The target is a nuclear transport factor 2 family protein from Actinomycetes.

Target sequence: MAEVQTAYRELYEAMVAADTTRLDALLDESFTLTHMTGLVQPKRDWLAAIASGQMRYHATQEASVRVKVSGEQAQLVGQNHTDATIYGSHAVWPLQLTIDYAERGRQWIALNAVATTF

Starting binder: SEEFEEIKEEWEEILEERAAKNAKFIMRQYKSGNKEQAEKMARALLNIAREMGDERGVKTFKKLLRILDKLAKNPELAEELFEVFFQ

A model of the two together, with the target as the first chain:
Amino acid sequence: MAEVQTAYRELYEAMVAADTTRLDALLDESFTLTHMTGLVQPKRDWLAAIASGQMRYHATQEASVRVKVSGEQAQLVGQNHTDATIYGSHAVWPLQLTIDYAERGRQWIALNAVATTF
Amino acid sequence: SEEFEEIKEEWEEILEERAAKNAKFIMRQYKSGNKEQAEKMARALLNIAREMGDERGVKTFKKLLRILDKLAKNPELAEELFEVFFQ
Repeated sequence: MAEVQTAYRELYEAMVAADTTRLDALLDESFTLTHMTGLVQPKRDWLAAIASGQMRYHATQEASVRVKVSGEQAQLVGQNHTDATIYGSHAVWPLQLTIDYAERGRQWIALNAVATTF
Repeated sequence: SEEFEEIKEEWEEILEERAAKNAKFIMRQYKSGNKEQAEKMARALLNIAREMGDERGVKTFKKLLRILDKLAKNPELAEELFEVFFQ
């Protein structure tokens, strides 16, 4: 049984690889990403933006991960310095992701993610 | 001052938005002396909001950029804002 931290690292590996097939498997069908702007983006649109290169994650360095598990649910707060070009804006983002996870079939699936800074 | 009250009102409006945490981070970067980084991040988030069709985000980050411009032109306003909101 995978740890929630392992699911988080797999998520980032898929993001950096632009591996939308792998991302699709890690994300709930109703998954949303809330951007630092506050906009809520559906899974389909986020994956399309990654596939098209509008959201390109070049590399990441993990700074902190905190996890709280309650039964088949968990919340993870991950803080990474993420080198990314997002709709043409290139930076090393101090990117905090707050992710709600649900355990399904011995796997932790991301239900939503909220992006903020740290 | 009358100019400060205008800045204070705009900042209070930003604090009511979903992006408030990120706007506060940007202002803290400005306060710490990383002024170019703060402006760059605000412009990047404005650009991202425009590209995504995020009208609320566009309004928020245009307002933030207006505030940052005024603070750059008048350091006394910056000190007042920091005293009120960033203790």

Every structure and every change in binding described here is computed, not measured.

How does F25L/M52K affect the binder's predicted affinity? F25, in the binder's second helix, rests on the target's P94, T117 and F118, while M52, in the third, lies against target H35, L39, Q41 and Y87. Predicted affinity falls sharply, and the complex has no reliable modelled arrangement. Shrinking a ring and putting a charge among largely nonpolar neighbours could each be responsible.

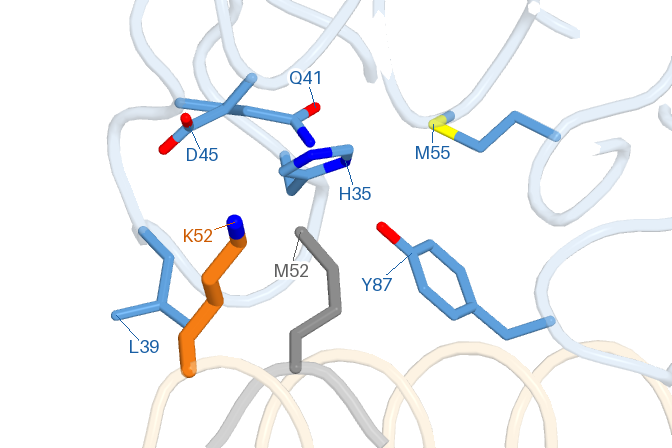
M52K near target H35, L39, Q41 and Y87, with the old side chain gray, the new one orange and target residues blue. Each close-up shows one of several predicted models, with close polar atoms joined by dashes; the description keeps to bonds found in a majority of the models.

Does E51G/M52N lose predicted affinity? In the starting design, E51 in the third helix shares the target's Y87 with M52. Yes, modelled affinity drops. G51 only grazes Y87, and N52 hydrogen-bonds to it and keeps target L39 but no longer reaches H35 or Q41. The new bond probably cannot replace methionine's reach, and glycine may loosen the helix.

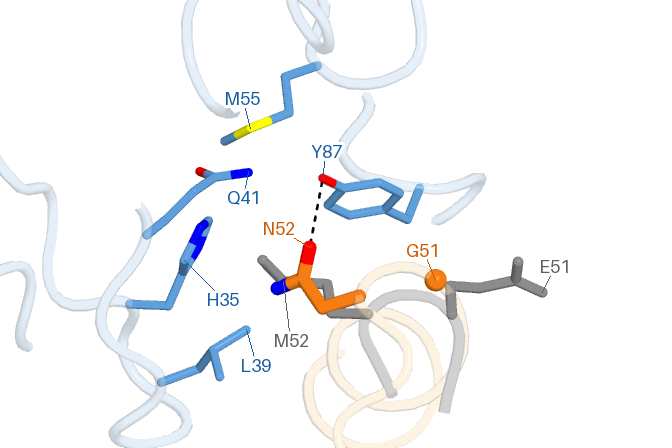
E51G/M52N beside target H35, L39, Q41 and Y87.

What does K21E/F25W do to recognition of the target? K21, in the second helix, touches target T116, and F25 covers P94, T117 and F118. Predicted recognition improves, and this variant becomes the best design so far. E21 has no lasting contact, while W25 keeps all three partners and hydrogen-bonds to the backbone of F118. The larger ring is the likelier cause, though neither mutation is tested alone.

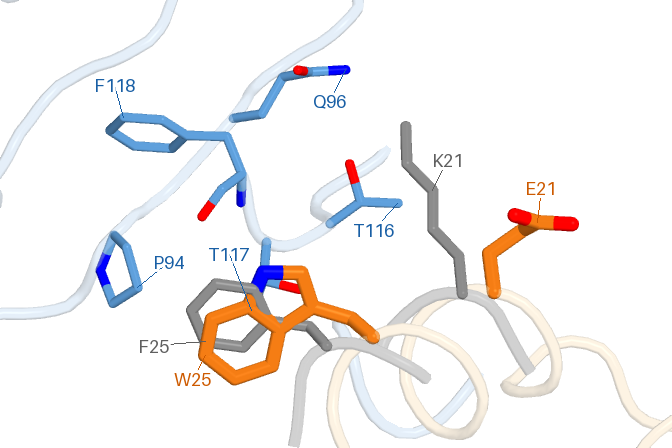
K21E/F25W beside target P94, T116, T117 and F118.

Does E5K/E51K retain less predicted affinity than the best design so far? E5, in the first helix, makes no regular target contact, and E51 leans on target Y87. No, it is predicted to retain about the same, and is not adopted. K5 stays clear and K51 still meets Y87, suggesting that this contact depends more on side-chain length than on charge.

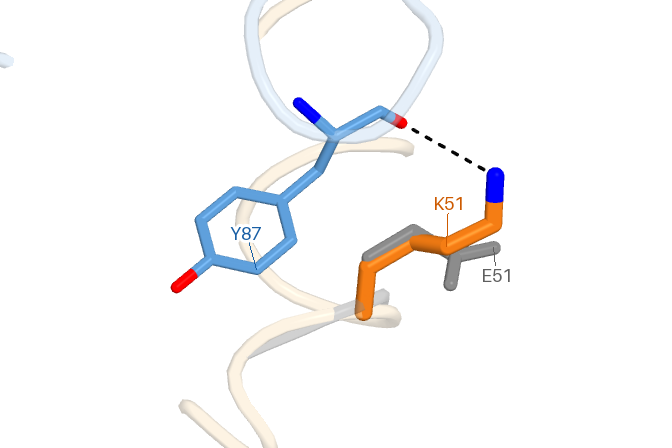
E51K beside target Y87.

Should we expect L15E/M41H to boost binding? L15, in the first helix, lies off the interface, and M41, in the third, sits against target W93 and P94. No, expect a decline. H41 keeps W93 but loses P94, and E15 stays out of contact. Either that lost packing or a charge disturbing the binder's own fold could be the cost.

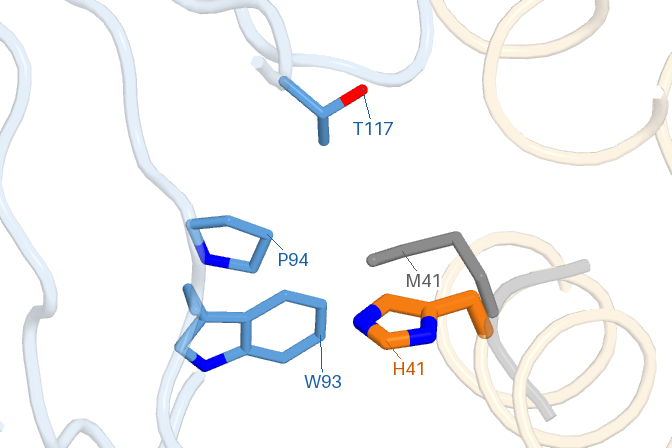
M41H near target W93 and P94.

What is the effect of I48L/D54S on predicted affinity? I48, in the third helix, fits against target T37, I86, S89 and W93, and the binder's loop residue D54 touches L39 and hydrogen-bonds to T37. Computed affinity decreases steeply. L48 trades S89 and W93 for Y87, and S54 loses the hydrogen bond. Isoleucine's branching may suit this site, though both mutations remove contacts.

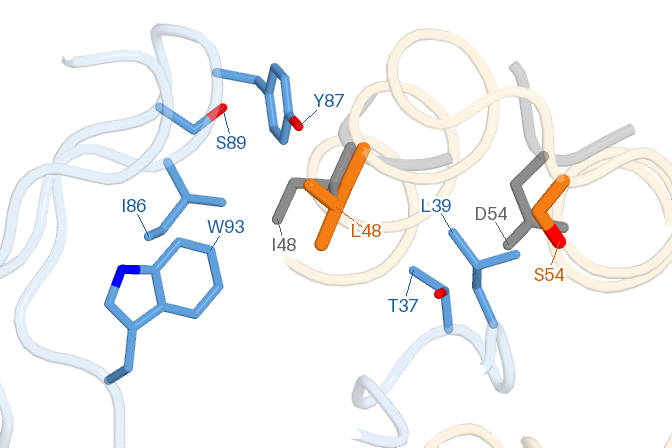
I48L/D54S among target T37, L39, I86, Y87, S89 and W93.

Is predicted affinity lost with W25G/M41D? W25 covers target P94, T117 and F118, and M41 meets W93 and P94. Yes, the model shows a loss. Neither replacement holds any steady contact, probably because glycine has no side chain and aspartate is short and charged, a poor match for these rings.

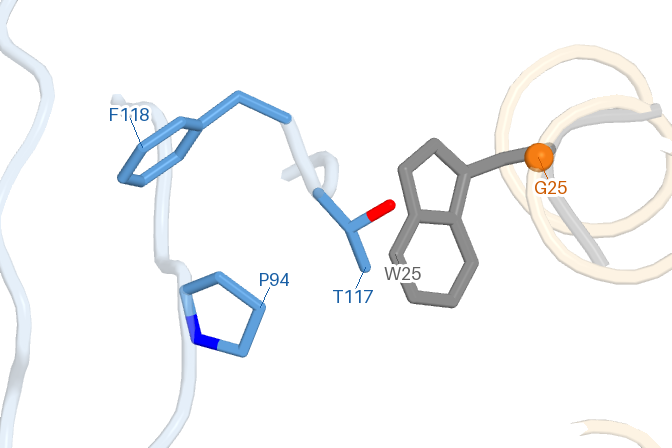
W25G near target P94, T117 and F118.

How well does N22V/E51K recognise the target? N22, in the second helix, touches target M36 and T116 and hydrogen-bonds to the backbones of M36 and T117, while E51 contacts Y87. Predicted recognition is essentially unchanged, so the variant is set aside. V22 keeps only M36, and K51 keeps Y87. Asparagine's hydrogen bonds appear dispensable, perhaps because they barely repay the cost of shedding water.

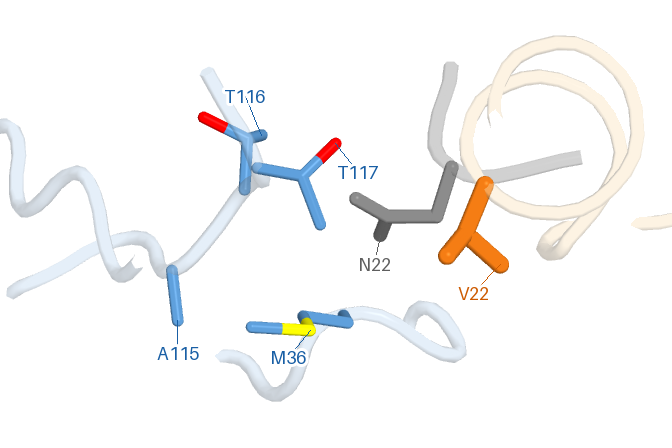
N22V near target M36, T116 and T117.

Does N22V/M41H hold less predicted affinity than the best design so far? It replaces the same asparagine, along with the methionine on target W93 and P94. No, it is predicted to hold more, and both mutations are carried forward. V22 rests on target M36, and H41 keeps W93 and hydrogen-bonds to the backbone of V92, although binder W25 loses F118. Since N22V looked neutral before, the histidine's bond may supply the gain, which would point to L15E as the earlier liability.

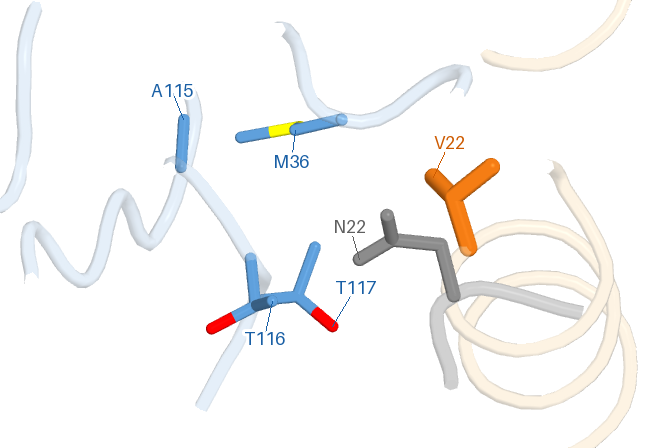
N22V beside target M36, T116 and T117.

Is E21L/M52A likely to strengthen binding? E21 now just brushes target T117, while M52 lies against L39, M55 and Y87. No, weaker binding is predicted. L21 gains T116 and a backbone hydrogen bond to T117, but A52 scarcely reaches L39 or Y87. Every variant replacing M52 has fared worse, suggesting that this patch needs a long, nonpolar side chain.

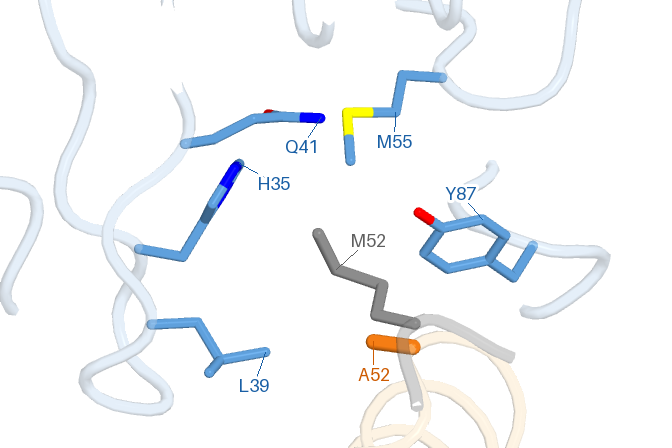
M52A near target L39, M55 and Y87.

How does R18M/A44N change predicted affinity? R18, in a binder loop, lies on target G38, and A44, in the third helix, touches W93. Modelled affinity decreases greatly. M18 keeps G38 and N44 adds S89, but binder H41 loses both V92 and W93. The asparagine may displace the nearby histidine, though its effect is not isolated.

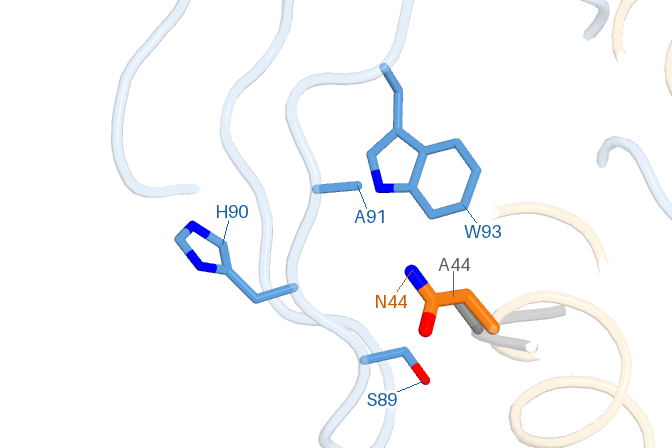
A44N beside target S89 and W93.

Does Q37E/A49S give up predicted affinity? Both positions lie in the binder's third helix, and neither has a steady target contact. No, it gains predicted affinity and becomes the best design so far. E37 stays clear and S49 only skims target T37. Elsewhere, binder E21 now touches T116 and hydrogen-bonds to T117, which binder V22 also reaches. The mutations' own contacts do not explain the gain, so the effect may be indirect.

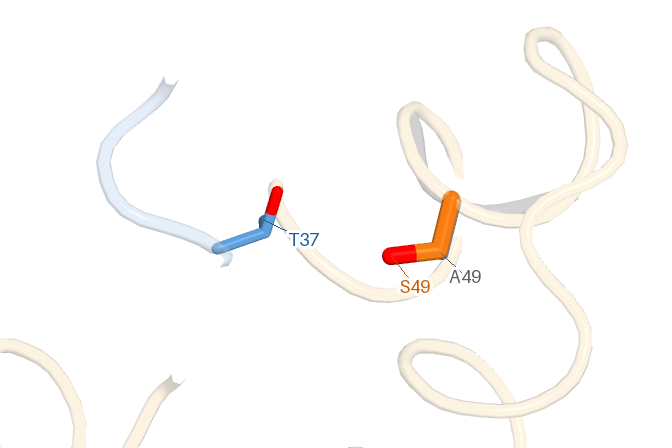
A49S near target T37.

What happens to recognition with V22I/E51D? V22 sits against target M36 and T117, and E51 against Y87. Predicted recognition suffers. Both replacements keep those partners, but binder E21 loses T116 and T117, and binder N47 loses its hydrogen bond to S89. A bulkier residue at 22 or a shorter one at 51 may shift how the helices sit.

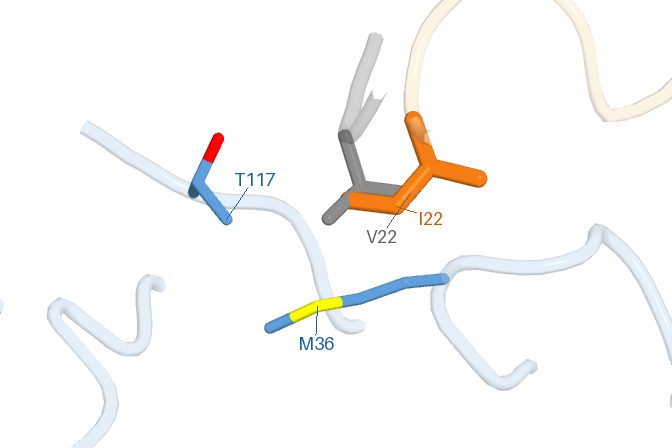
V22I beside target M36 and T117.

Does R18E/L45T keep less predicted affinity than the best design so far? R18 contacts target G38, and L45, in the third helix, contacts W93. No, it keeps about as much in the model, and is not taken forward. E18 still meets G38, while T45 barely reaches T37 and W93. Binder D54 regains its bond to T37 as E21 loses its contacts, so gains and losses may cancel.

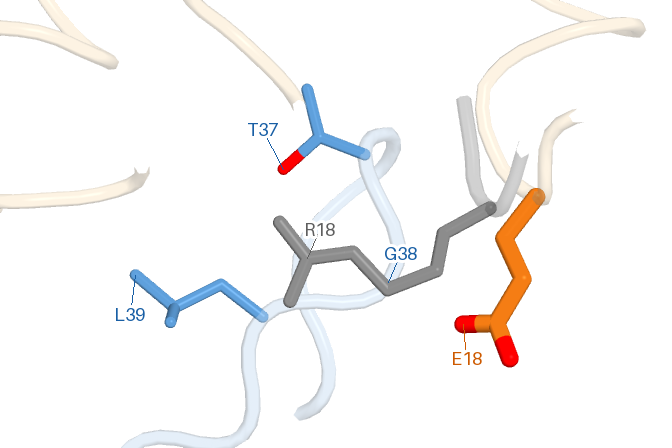
R18E beside target G38.

Would we expect L45F/I48N to boost binding? L45 rests on target W93, and I48 now rests on I86. No, expect a large decline. F45 spreads onto M36 and T37 and N48 still touches I86, but binder E21 and V22 both lose T117. The ring may crowd the interface, and a polar amide probably suits I86 poorly.

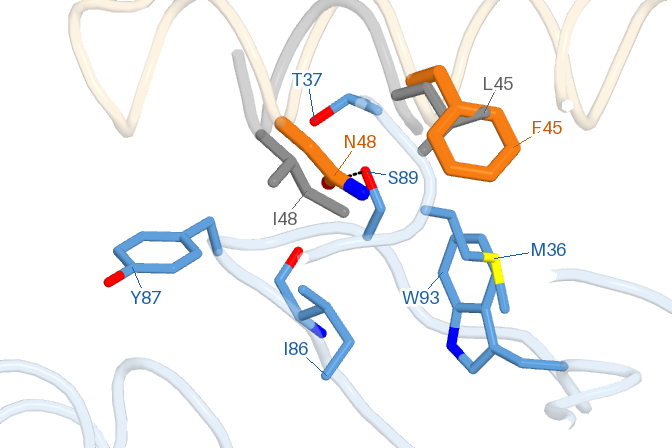
L45F/I48N among target M36, T37, I86 and W93.

What effect does V22S/W25F have on predicted affinity? V22 touches target M36 and T117, and W25 touches P94 and T117. Computed affinity decreases. S22 trades its packing for a hydrogen bond to the backbone of M36, F25 keeps both partners, and binder E21 loses its contacts. Both replacements are smaller, so reduced nonpolar coverage is a plausible cause.

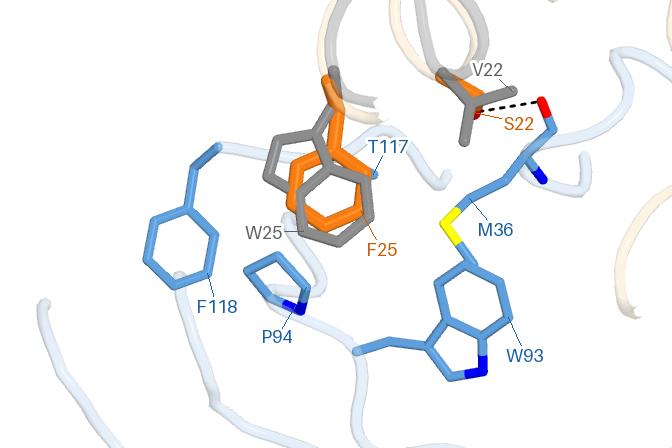
V22S/W25F beside target M36, P94 and T117.

Does H41P/N47Q lose predicted affinity? H41 touches target W93 and hydrogen-bonds to the backbone of V92, while N47, also in the third helix, bonds to S89 and the backbone of Y87. Yes, the predicted loss is large. P41 and Q47 still touch W93 and Y87 respectively, but those hydrogen bonds vanish. Proline may also distort the helix, and glutamine may be too long for asparagine's geometry.

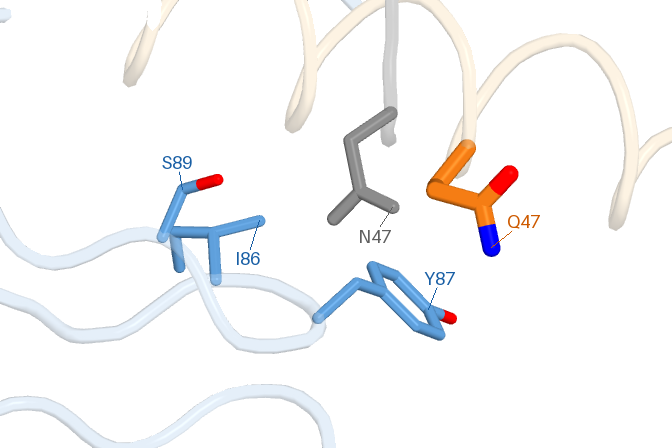
N47Q near target Y87 and S89.

How does V22M/H41V alter recognition? V22 lies on target M36 and T117, and H41 engages V92 and W93. Predicted recognition suffers badly. M22 keeps its partners, but V41 has no stable contact, and binder E21 and K40 lose theirs. Valine's side chain cannot form histidine's hydrogen bond, a likely cost, and methionine may be too large at 22.

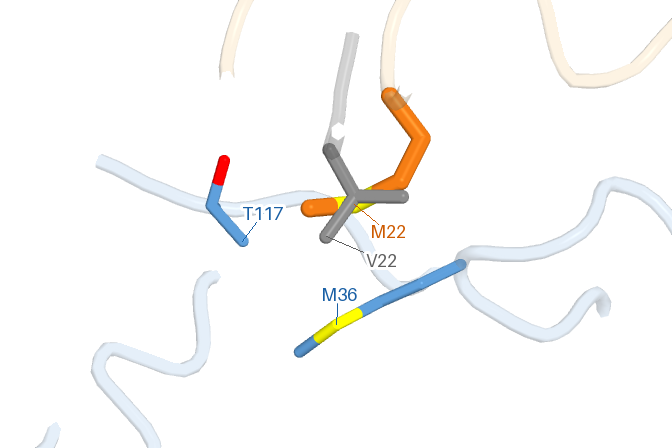
V22M beside target M36 and T117.

Does A44Q/D54Y retain less predicted affinity than the best design so far? A44 touches target W93, and D54 touches L39. No, it is predicted to retain about the same, and is not adopted. Q44 adds S89 and a hydrogen bond to the backbone of H90, and Y54 adds T37 and G38. Binder H41 loses its bond to V92, however, which may help offset these additions.

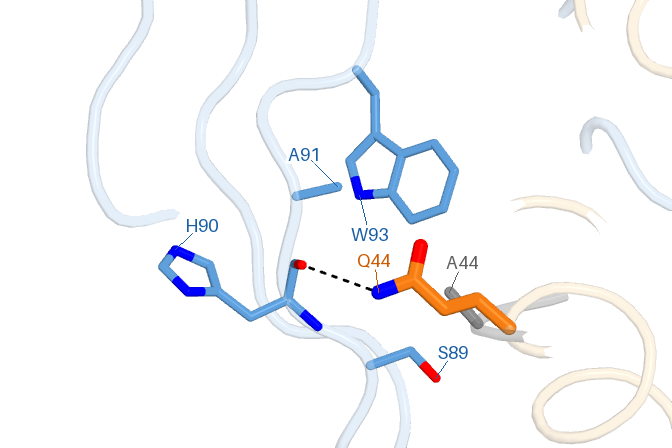
A44Q beside target S89, H90 and W93.

The best design overall carries K21E/N22V/F25W/Q37E/M41H/A49S. It has a confidently modelled interface and is predicted to bind far better than the starting binder.

Final binder: SEEFEEIKEEWEEILEERAAEVAKWIMRQYKSGNKEEAEKHARALLNISREMGDERGVKTFKKLLRILDKLAKNPELAEELFEVFFQ

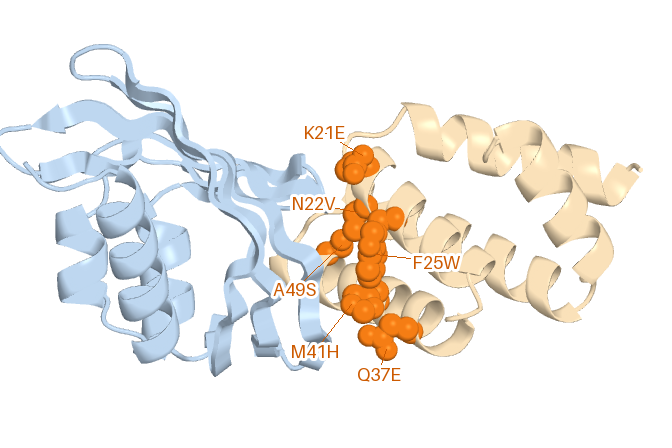
The final complex, with the target pale blue, the binder pale orange and side chains that differ from the start as orange spheres.

The predictions favor a binder that covers the target's exposed nonpolar patches and hydrogen-bonds to its backbone, though paired mutations leave individual contributions uncertain. On the binder's second helix, that means tryptophan at 25 over target P94 and T117, and a compact valine at 22 against M36. On the third, it means histidine at 41 for target V92 and W93, asparagine at 47 for Y87 and S89, isoleucine at 48 for I86, and a long, nonpolar methionine at 52 for L39, M55 and Y87. E37 and S49 are favored as a pair, perhaps for indirect reasons, while binder positions 5, 18 and 51 appear to tolerate charge reversal.

The predictions argue against shrinking binder residue 25, enlarging 22, putting short or charged side chains at 52, and giving up the hydrogen bonds of 41 and 47 with nothing in return. Extra contacts at 44 or 45 bring no predicted gain in variants where existing ones are lost.